The starting design was a 65-residue minibinder set against a bacterial macro domain-containing protein, with a short strand lying along one of the target's strands and two helices nearby.

Target: MSVTIVRGDVFLTRAQAVAVGLNAAGRMEVSPLFTALRDRYPVFVSEFHRRGRVGALTPGELWVWPDSQPWLVGMVVRETPQGATRLRYVEAVLHALLHNGDYTGIHSLAIAPLADEVEWPAVRDLIARYLASATLPVVVYDEYSPGTTADESLLDA

Starting design: FVYSFRAIDSPEEGAAHMEEQLREFDERRAERRAAGLSGPEAEAKAERDRAVYERILAKYRRDFQ

The binder's Tyr3 and Phe5 made backbone hydrogen bonds with the target's Val64 and Leu62, and the loops on either side reached the target's Asp67 and His95. The binder's second helix rested against the target's Tyr103. The structures described here, like the effect of every mutation, were computed and not measured.

Trial 1 changed aspartate 63 to leucine in the binder's second helix, where the aspartate lay against the target's Tyr103 and hydrogen bonded to it. The mutation was predicted to be neutral and was not kept. Leucine made no lasting contact with the target, suggesting that the hydrogen bond was dispensable.

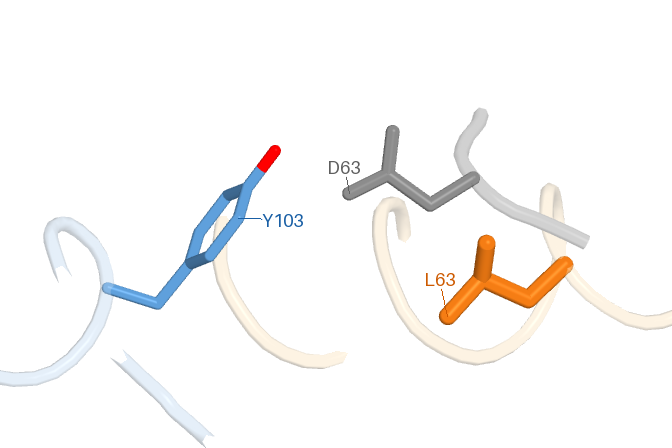
Aspartate 63 to leucine beside target Tyr103, with the old side chain gray, the new one orange and target residues blue. These views use one predicted model apiece and draw its polar contacts as dashes; some don't hold up in repeat predictions, and the text doesn't count them.

Trial 2 changed isoleucine 8 to lysine in the loop after the strand. The isoleucine touched the target's Asn100, and its backbone hydrogen bonded to the target's His95. The predicted effect was positive, and this became the working design. Lys8 kept the backbone bond and lay against His95 itself. A long, flexible side chain with a polar tip may suit this polar patch better than a branched hydrocarbon.

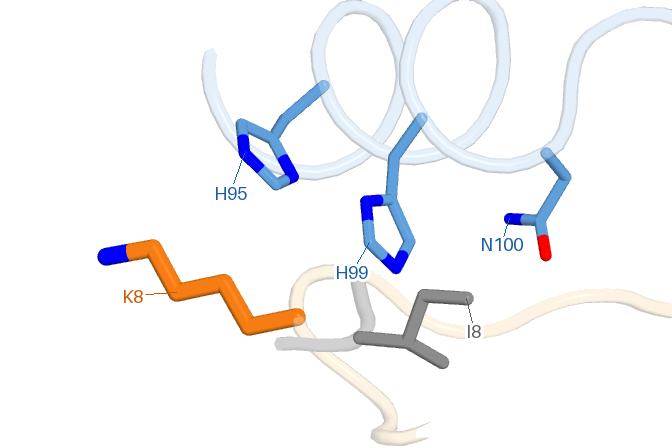
Isoleucine 8 to lysine, with target His95, His99 and Asn100.

In trial 3, the mutation was phenylalanine 1 to tryptophan. The phenylalanine rested on the target's Pro66, with a backbone hydrogen bond to Asp67. This was predicted to be highly damaging. Tryptophan kept both interactions, although the binder's Ser4 and His17 lost contacts with the target's Glu61. The larger ring may have shifted the binder, but the contacts do not explain so large a penalty.

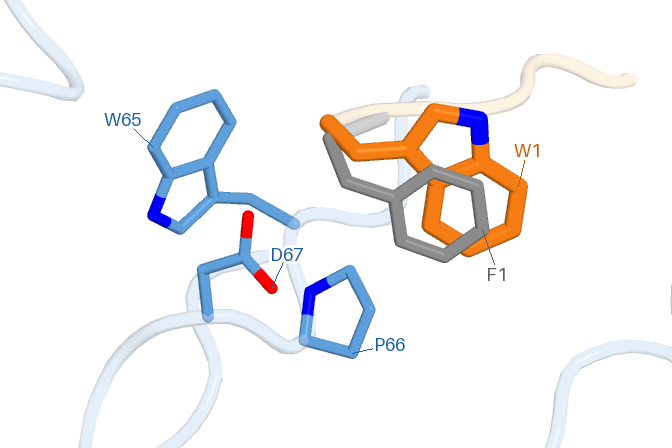
Phenylalanine 1 to tryptophan, with target Trp65, Pro66 and Asp67.

Trial 4 combined phenylalanine 1 to threonine, alanine 7 to valine and aspartate 9 to glutamate. On the target, Phe1 contacted Pro66 and Asp67, Ala7 sat against Ala92 and His95, and the backbone of Asp9 bonded to His99. The predicted effect was strongly negative. The variant could not be placed reliably on the target, and with both loops altered, no single mutation could be blamed.

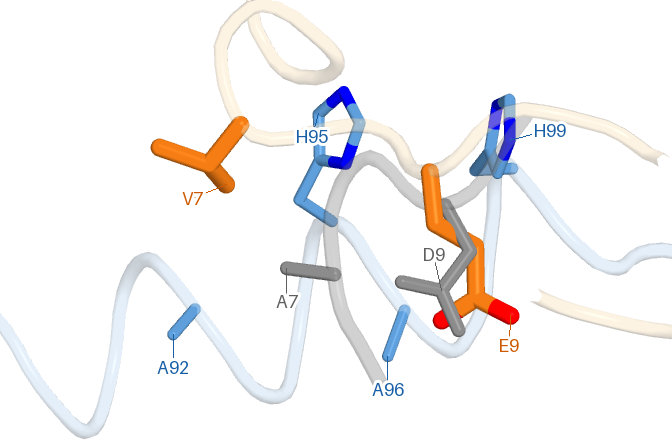
Aspartate 9 to glutamate and alanine 7 to valine, laid onto the earlier pose, with target Ala92, His95, Ala96 and His99.

Trial 5 paired arginine 6 to asparagine with lysine 59 to valine. Arg6 lay against the target's Glu61 and made a backbone hydrogen bond to its Asn100, while Lys59 touched its Tyr103. Together they were predicted to be severely deleterious, leaving the binding position uncertain. Both replacements were shorter and uncharged, so lost reach or lost charge may have contributed.

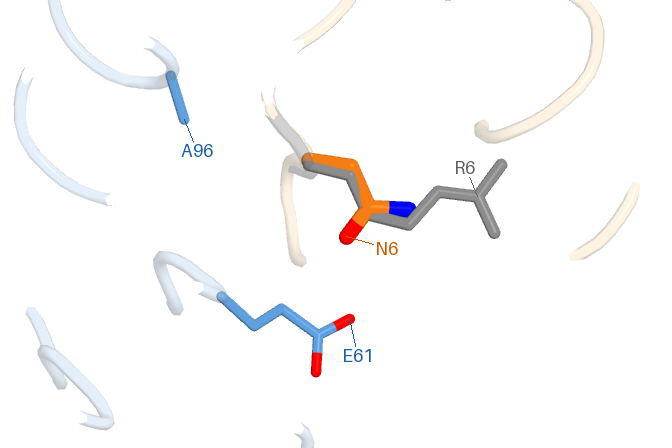
Arginine 6 to asparagine, with target Glu61 and Ala96.

Trial 6 introduced tyrosine 3 to leucine, histidine 17 to threonine and arginine 28 to tryptophan. Besides pairing with the target's Val64, Tyr3 touched its Pro66 and Thr104 and hydrogen bonded to the latter's backbone. In the first helix, His17 bonded to target Glu61, and Arg28 formed a salt bridge with target Glu47, near Arg50 and Arg51. A large negative effect was predicted, with no dependable arrangement of the complex. Losing the tyrosine ring or the helix's polar contacts could each have mattered.

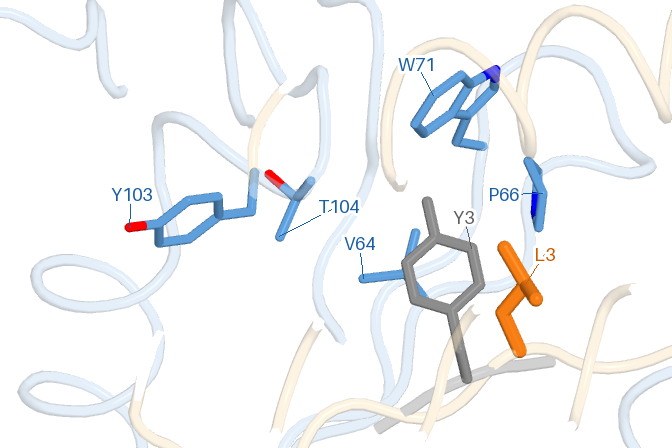
Tyrosine 3 to leucine, with target Val64, Pro66, Trp71, Tyr103 and Thr104.

Trial 7 made the mutations arginine 6 to serine, aspartate 9 to glutamate and lysine 59 to arginine. The original residues contacted the target at Glu61 and Asn100, at His99, and at Tyr103, respectively. The set was predicted to be very damaging. Arg59 still rested on Tyr103, but Ser6 only grazed the target's Ala96 and Glu9 only brushed its His95. The loop's backbone bonds to Asn100 and His99 were gone, so its loosening was a plausible cause.

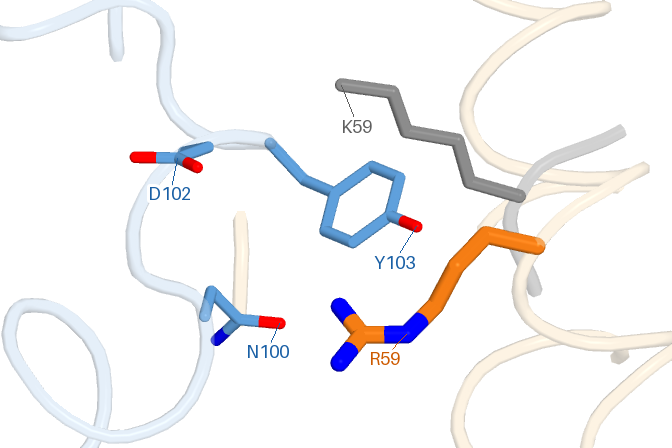
Lysine 59 to arginine, with target Asn100, Asp102 and Tyr103.

Trial 8 brought together phenylalanine 1 to tyrosine, arginine 6 to phenylalanine and lysine 45 to tyrosine. Phe1 sat by the target's Pro66 and Asp67, Arg6 by its Glu61 and Asn100, and Lys45, in the second helix, formed a salt bridge with Asp67. The predicted effect was sharply negative, and no trustworthy complex emerged. Removing positive charges beside acidic target residues may have been costly.

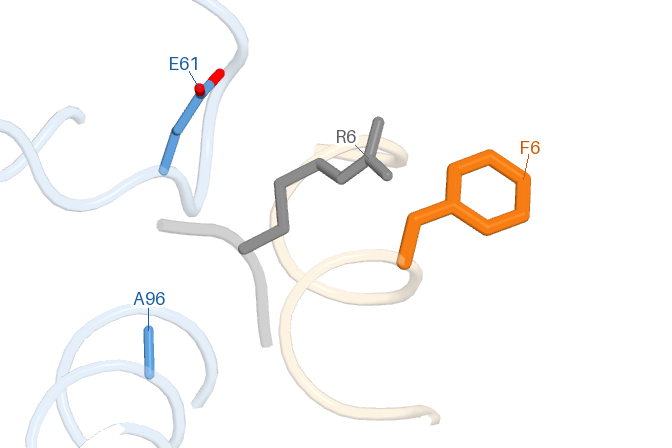
Arginine 6 to phenylalanine, laid onto the earlier pose, with target Glu61 and Ala96.

In trial 9, the mutations were serine 4 to phenylalanine, alanine 7 to valine and lysine 45 to aspartate. Ser4 hydrogen bonded to the target's Glu61 and touched its Trp63, Ala7 met its Ala92 and His95, and Lys45 paired with its Asp67. These were predicted to be strongly deleterious, and the binder's placement was unresolved. Added bulk at the small residues, or repulsion between the new aspartate and Asp67, could have been responsible.

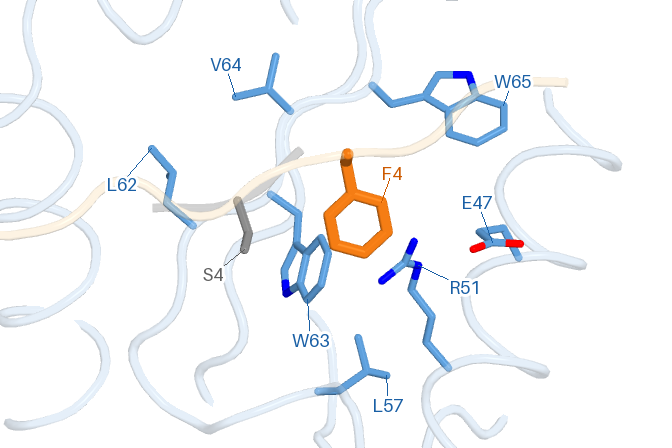
Serine 4 to phenylalanine, laid onto the earlier pose, with nearby target residues including Leu62, Trp63 and Val64.

Trial 10 joined phenylalanine 1 to arginine with phenylalanine 5 to leucine. Phe1 contacted the target's Pro66 and Asp67, while Phe5 paired with its Leu62 and set its ring among Val64, Asn100, Tyr103 and Thr104. The pair was predicted to be highly damaging and gave no reliable pose. Leucine may fill that space between the target's strand and helix less fully than a ring, though it was not tested alone.

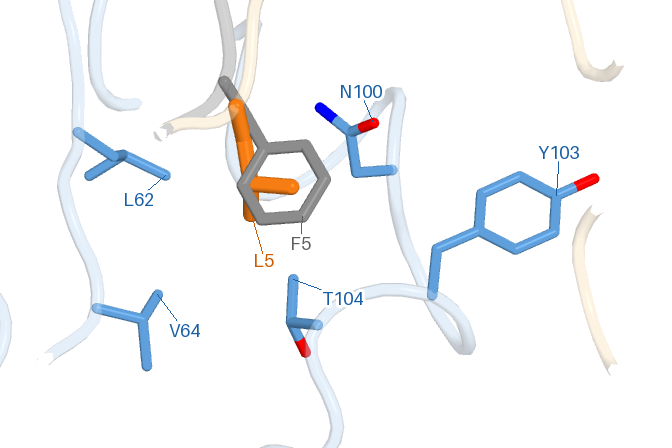
Phenylalanine 5 to leucine, with target Leu62, Val64, Asn100, Tyr103 and Thr104.

Trial 11 combined tyrosine 3 to tryptophan, tyrosine 60 to leucine and aspartate 63 to serine. Tyr3 lay against the target's Val64, Pro66 and Thr104. Tyr60 hydrogen bonded to target Asn100 and leaned on Tyr103, to which Asp63 also bonded. The predicted effect was heavily negative, with the complex poorly defined. Both tyrosine hydroxyls were removed, which may have weakened the strand and helix contacts at once.

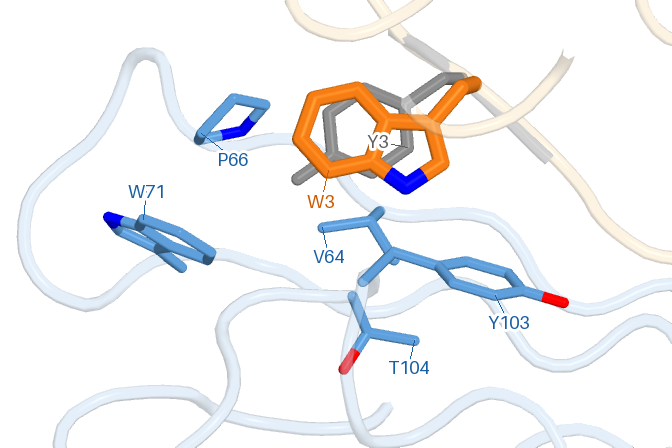
Tyrosine 3 to tryptophan, with target Val64, Pro66, Trp71, Tyr103 and Thr104.

Trial 12 tested phenylalanine 5 to leucine alongside arginine 28 to methionine. Phe5 occupied the space by the target's Val64 and Tyr103, and Arg28 paired with the target's Glu47. The combination was predicted to be severely deleterious, again without a convincing placement. Sharing Leu5 with trial 10 cast suspicion on that mutation, although the lost salt bridge was another candidate.

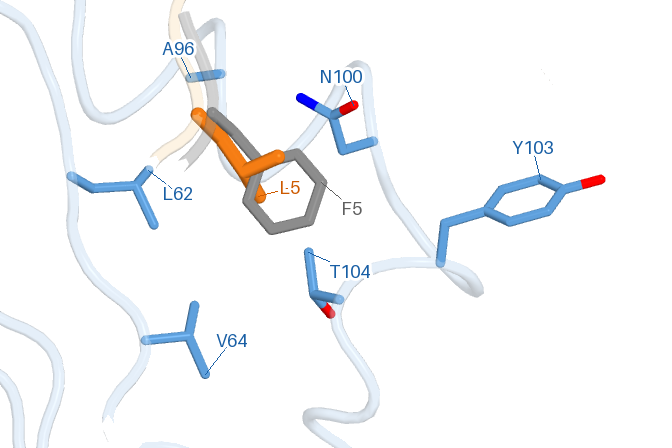
Phenylalanine 5 to leucine, with target Leu62, Val64, Ala96, Asn100, Tyr103 and Thr104.

Trial 13 changed valine 2 to methionine, tyrosine 3 to tryptophan and phenylalanine 5 to methionine. Val2 touched the target's Trp63 and Trp65, while Tyr3 and Phe5 held the strand against its Val64 and Leu62. A strongly negative effect was predicted. The backbone pairing survived, and Met2 also reached target Phe44 and Arg51. However, Trp3 lost target Pro66 and the hydrogen bond to Thr104, and Met5 gave up Val64 for side-chain contact with Leu62. Backbone pairing was apparently insufficient without well-fitting side chains.

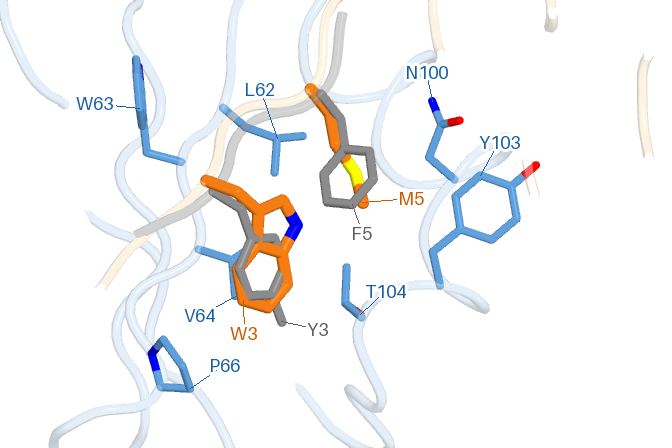
Phenylalanine 5 to methionine and tyrosine 3 to tryptophan, with target residues including Leu62, Val64, Pro66 and Thr104.

Trial 14 made only aspartate 63 to serine, at the residue hydrogen bonded to the target's Tyr103. It was predicted to be tolerated, with no real gain, and was not adopted. Serine preserved the bond, so the negative charge seemed unnecessary. This also pointed toward the tyrosine mutations as the trouble in trial 11.

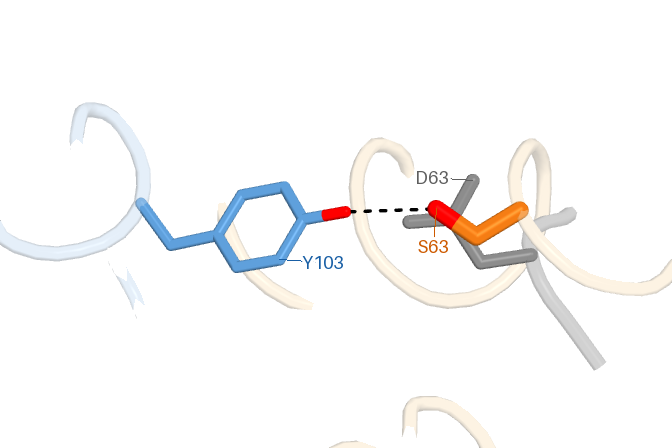
Aspartate 63 to serine, with target Tyr103.

Trial 15 paired phenylalanine 1 to proline with aspartate 63 to leucine. Phe1 contacted the target's Pro66 and Asp67, and Asp63 bonded to its Tyr103. The prediction was neutral, and the working design stayed as it was. Pro1 still touched Pro66 but lacked the backbone bond to Asp67, while Leu63 rested on Tyr103. An aromatic ring therefore seemed unnecessary at position 1.

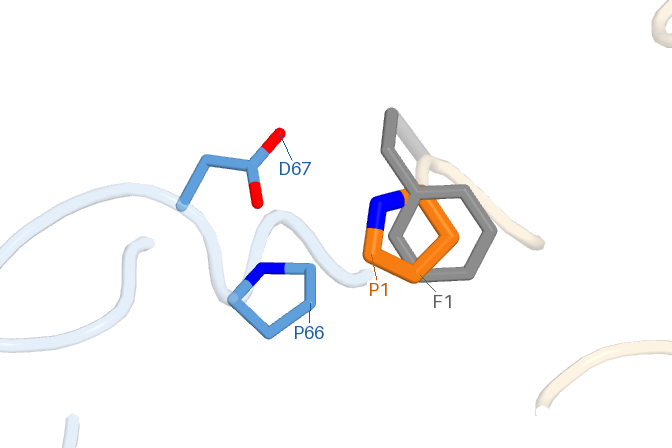
Phenylalanine 1 to proline, with target Pro66 and Asp67.

Trial 16 isolated alanine 7 to valine, where the alanine sat against the target's Ala92 and His95. This was predicted to be deleterious. Valine touched the same residues, but the binder's His17 lost its hydrogen bond to target Glu61. A branched side chain may have crowded the loop against the target's helix, which could account for part of the losses in trials 4 and 9.

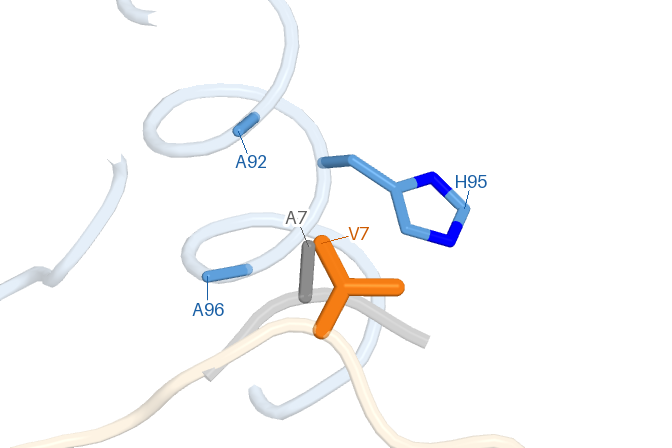
Alanine 7 to valine, with target Ala92, His95 and Ala96.

Trial 17 combined phenylalanine 1 to methionine with valine 2 to leucine. Phe1 contacted the target's Pro66 and Asp67, and Val2 its Trp63 and Trp65. The pair was predicted to be highly advantageous and was carried into the working design. Met1 kept its predecessor's contacts, while Leu2 retained the tryptophans and extended to target Glu47 and Arg51. Tyr3 lost its hydrogen bond to target Thr104, and Ser4 its contact with Glu61, so neither seemed essential. Fuller coverage around the tryptophans may have helped, but neither mutation was isolated, and longer reach at position 2 had not rescued trial 13.

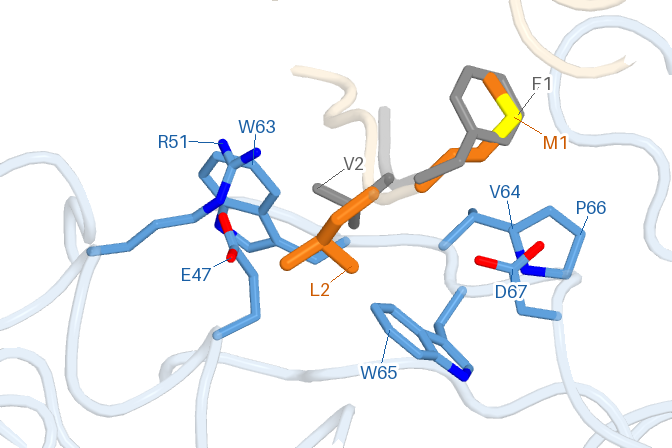
Valine 2 to leucine and phenylalanine 1 to methionine, with target residues including Arg51, Trp63, Trp65 and Pro66.

Trial 18 altered the second helix with leucine 57 to isoleucine, lysine 59 to glutamine and aspartate 63 to serine. Leu57 had no persistent target contact, Lys59 touched the target's Tyr103 and bonded to the backbone of its Asp102, and Asp63 bonded to Tyr103. The set was predicted to be beneficial and became the working design. Ile57 stayed off the interface, while Gln59 rested on Tyr103 and made a backbone hydrogen bond with it, and Ser63 kept its bond. Uncharged polar residues may suit this tyrosine, though serine alone had been neutral and the credit could not be divided.

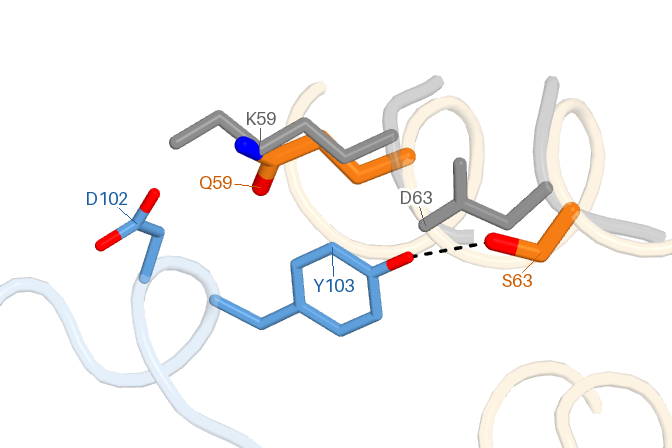
Lysine 59 to glutamine and aspartate 63 to serine, with target Asp102 and Tyr103.

Trial 19 made the mutations leucine 2 to proline, alanine 7 to leucine and lysine 8 to arginine. In the working design, Leu2 lay among the target's Phe44, Arg51, Trp63 and Trp65, Ala7 touched its Ala92 and His95, and Lys8 also touched His95. The predicted effect was strongly negative. Pro2 lost Phe44, Leu7 lost Ala92, and Arg8 left His95 to hydrogen bond with target Asn100. Reduced reach at position 2 and crowding at position 7 were both plausible causes.

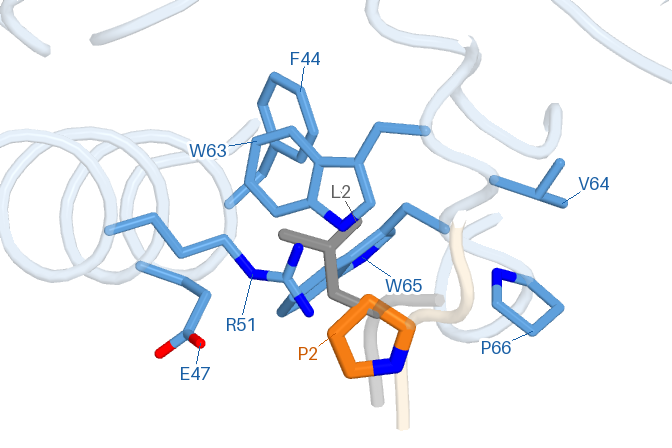
Leucine 2 to proline, with target residues including Phe44, Arg51, Trp63 and Trp65.

The best design overall came from trial 18, carrying Met1, Leu2, Lys8, Ile57, Gln59 and Ser63. Its predicted interface was confident and far better than that of the starting design.

Final design: MLYSFRAKDSPEEGAAHMEEQLREFDERRAERRAAGLSGPEAEAKAERDRAVYERIIAQYRRSFQ

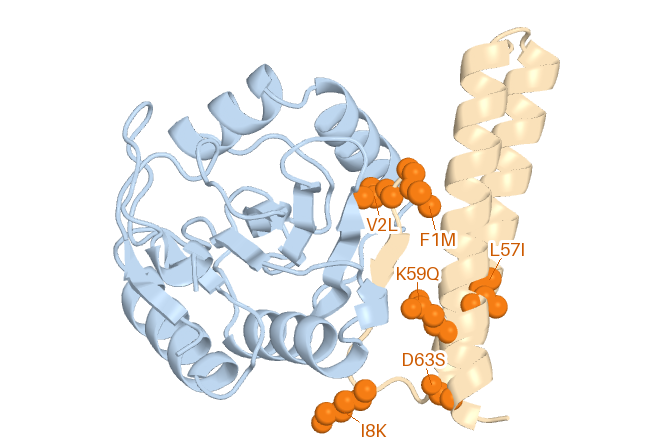
The final complex, with the target pale blue, the binder pale orange and side chains that differ from the start as orange spheres.

For this target, the predictions favored a binder strand paired with Leu62 and Val64, carrying tyrosine at position 3 against Val64 and Pro66 and phenylalanine at position 5 among Val64, Asn100, Tyr103 and Thr104. Every variant replacing either ring fared badly, though always with other mutations present. Ahead of the strand, they favored methionine at position 1 together with leucine at position 2, covering the target's Pro66 and the patch around Trp63 and Trp65. After it, they favored a small alanine at position 7 and lysine at position 8 against the target's His95.

Around the target's Tyr103, the best design used Tyr60 with the polar Gln59 and Ser63, although position 63 was permissive. It also retained Arg6, Arg28 and Lys45 beside the target's acidic Glu61, Glu47 and Asp67, whose individual importance remained untested. The clearest things to avoid, by these predictions, were tryptophan at position 1 and extra bulk at position 7, followed by combinations that removed the strand's aromatic rings or those positive charges.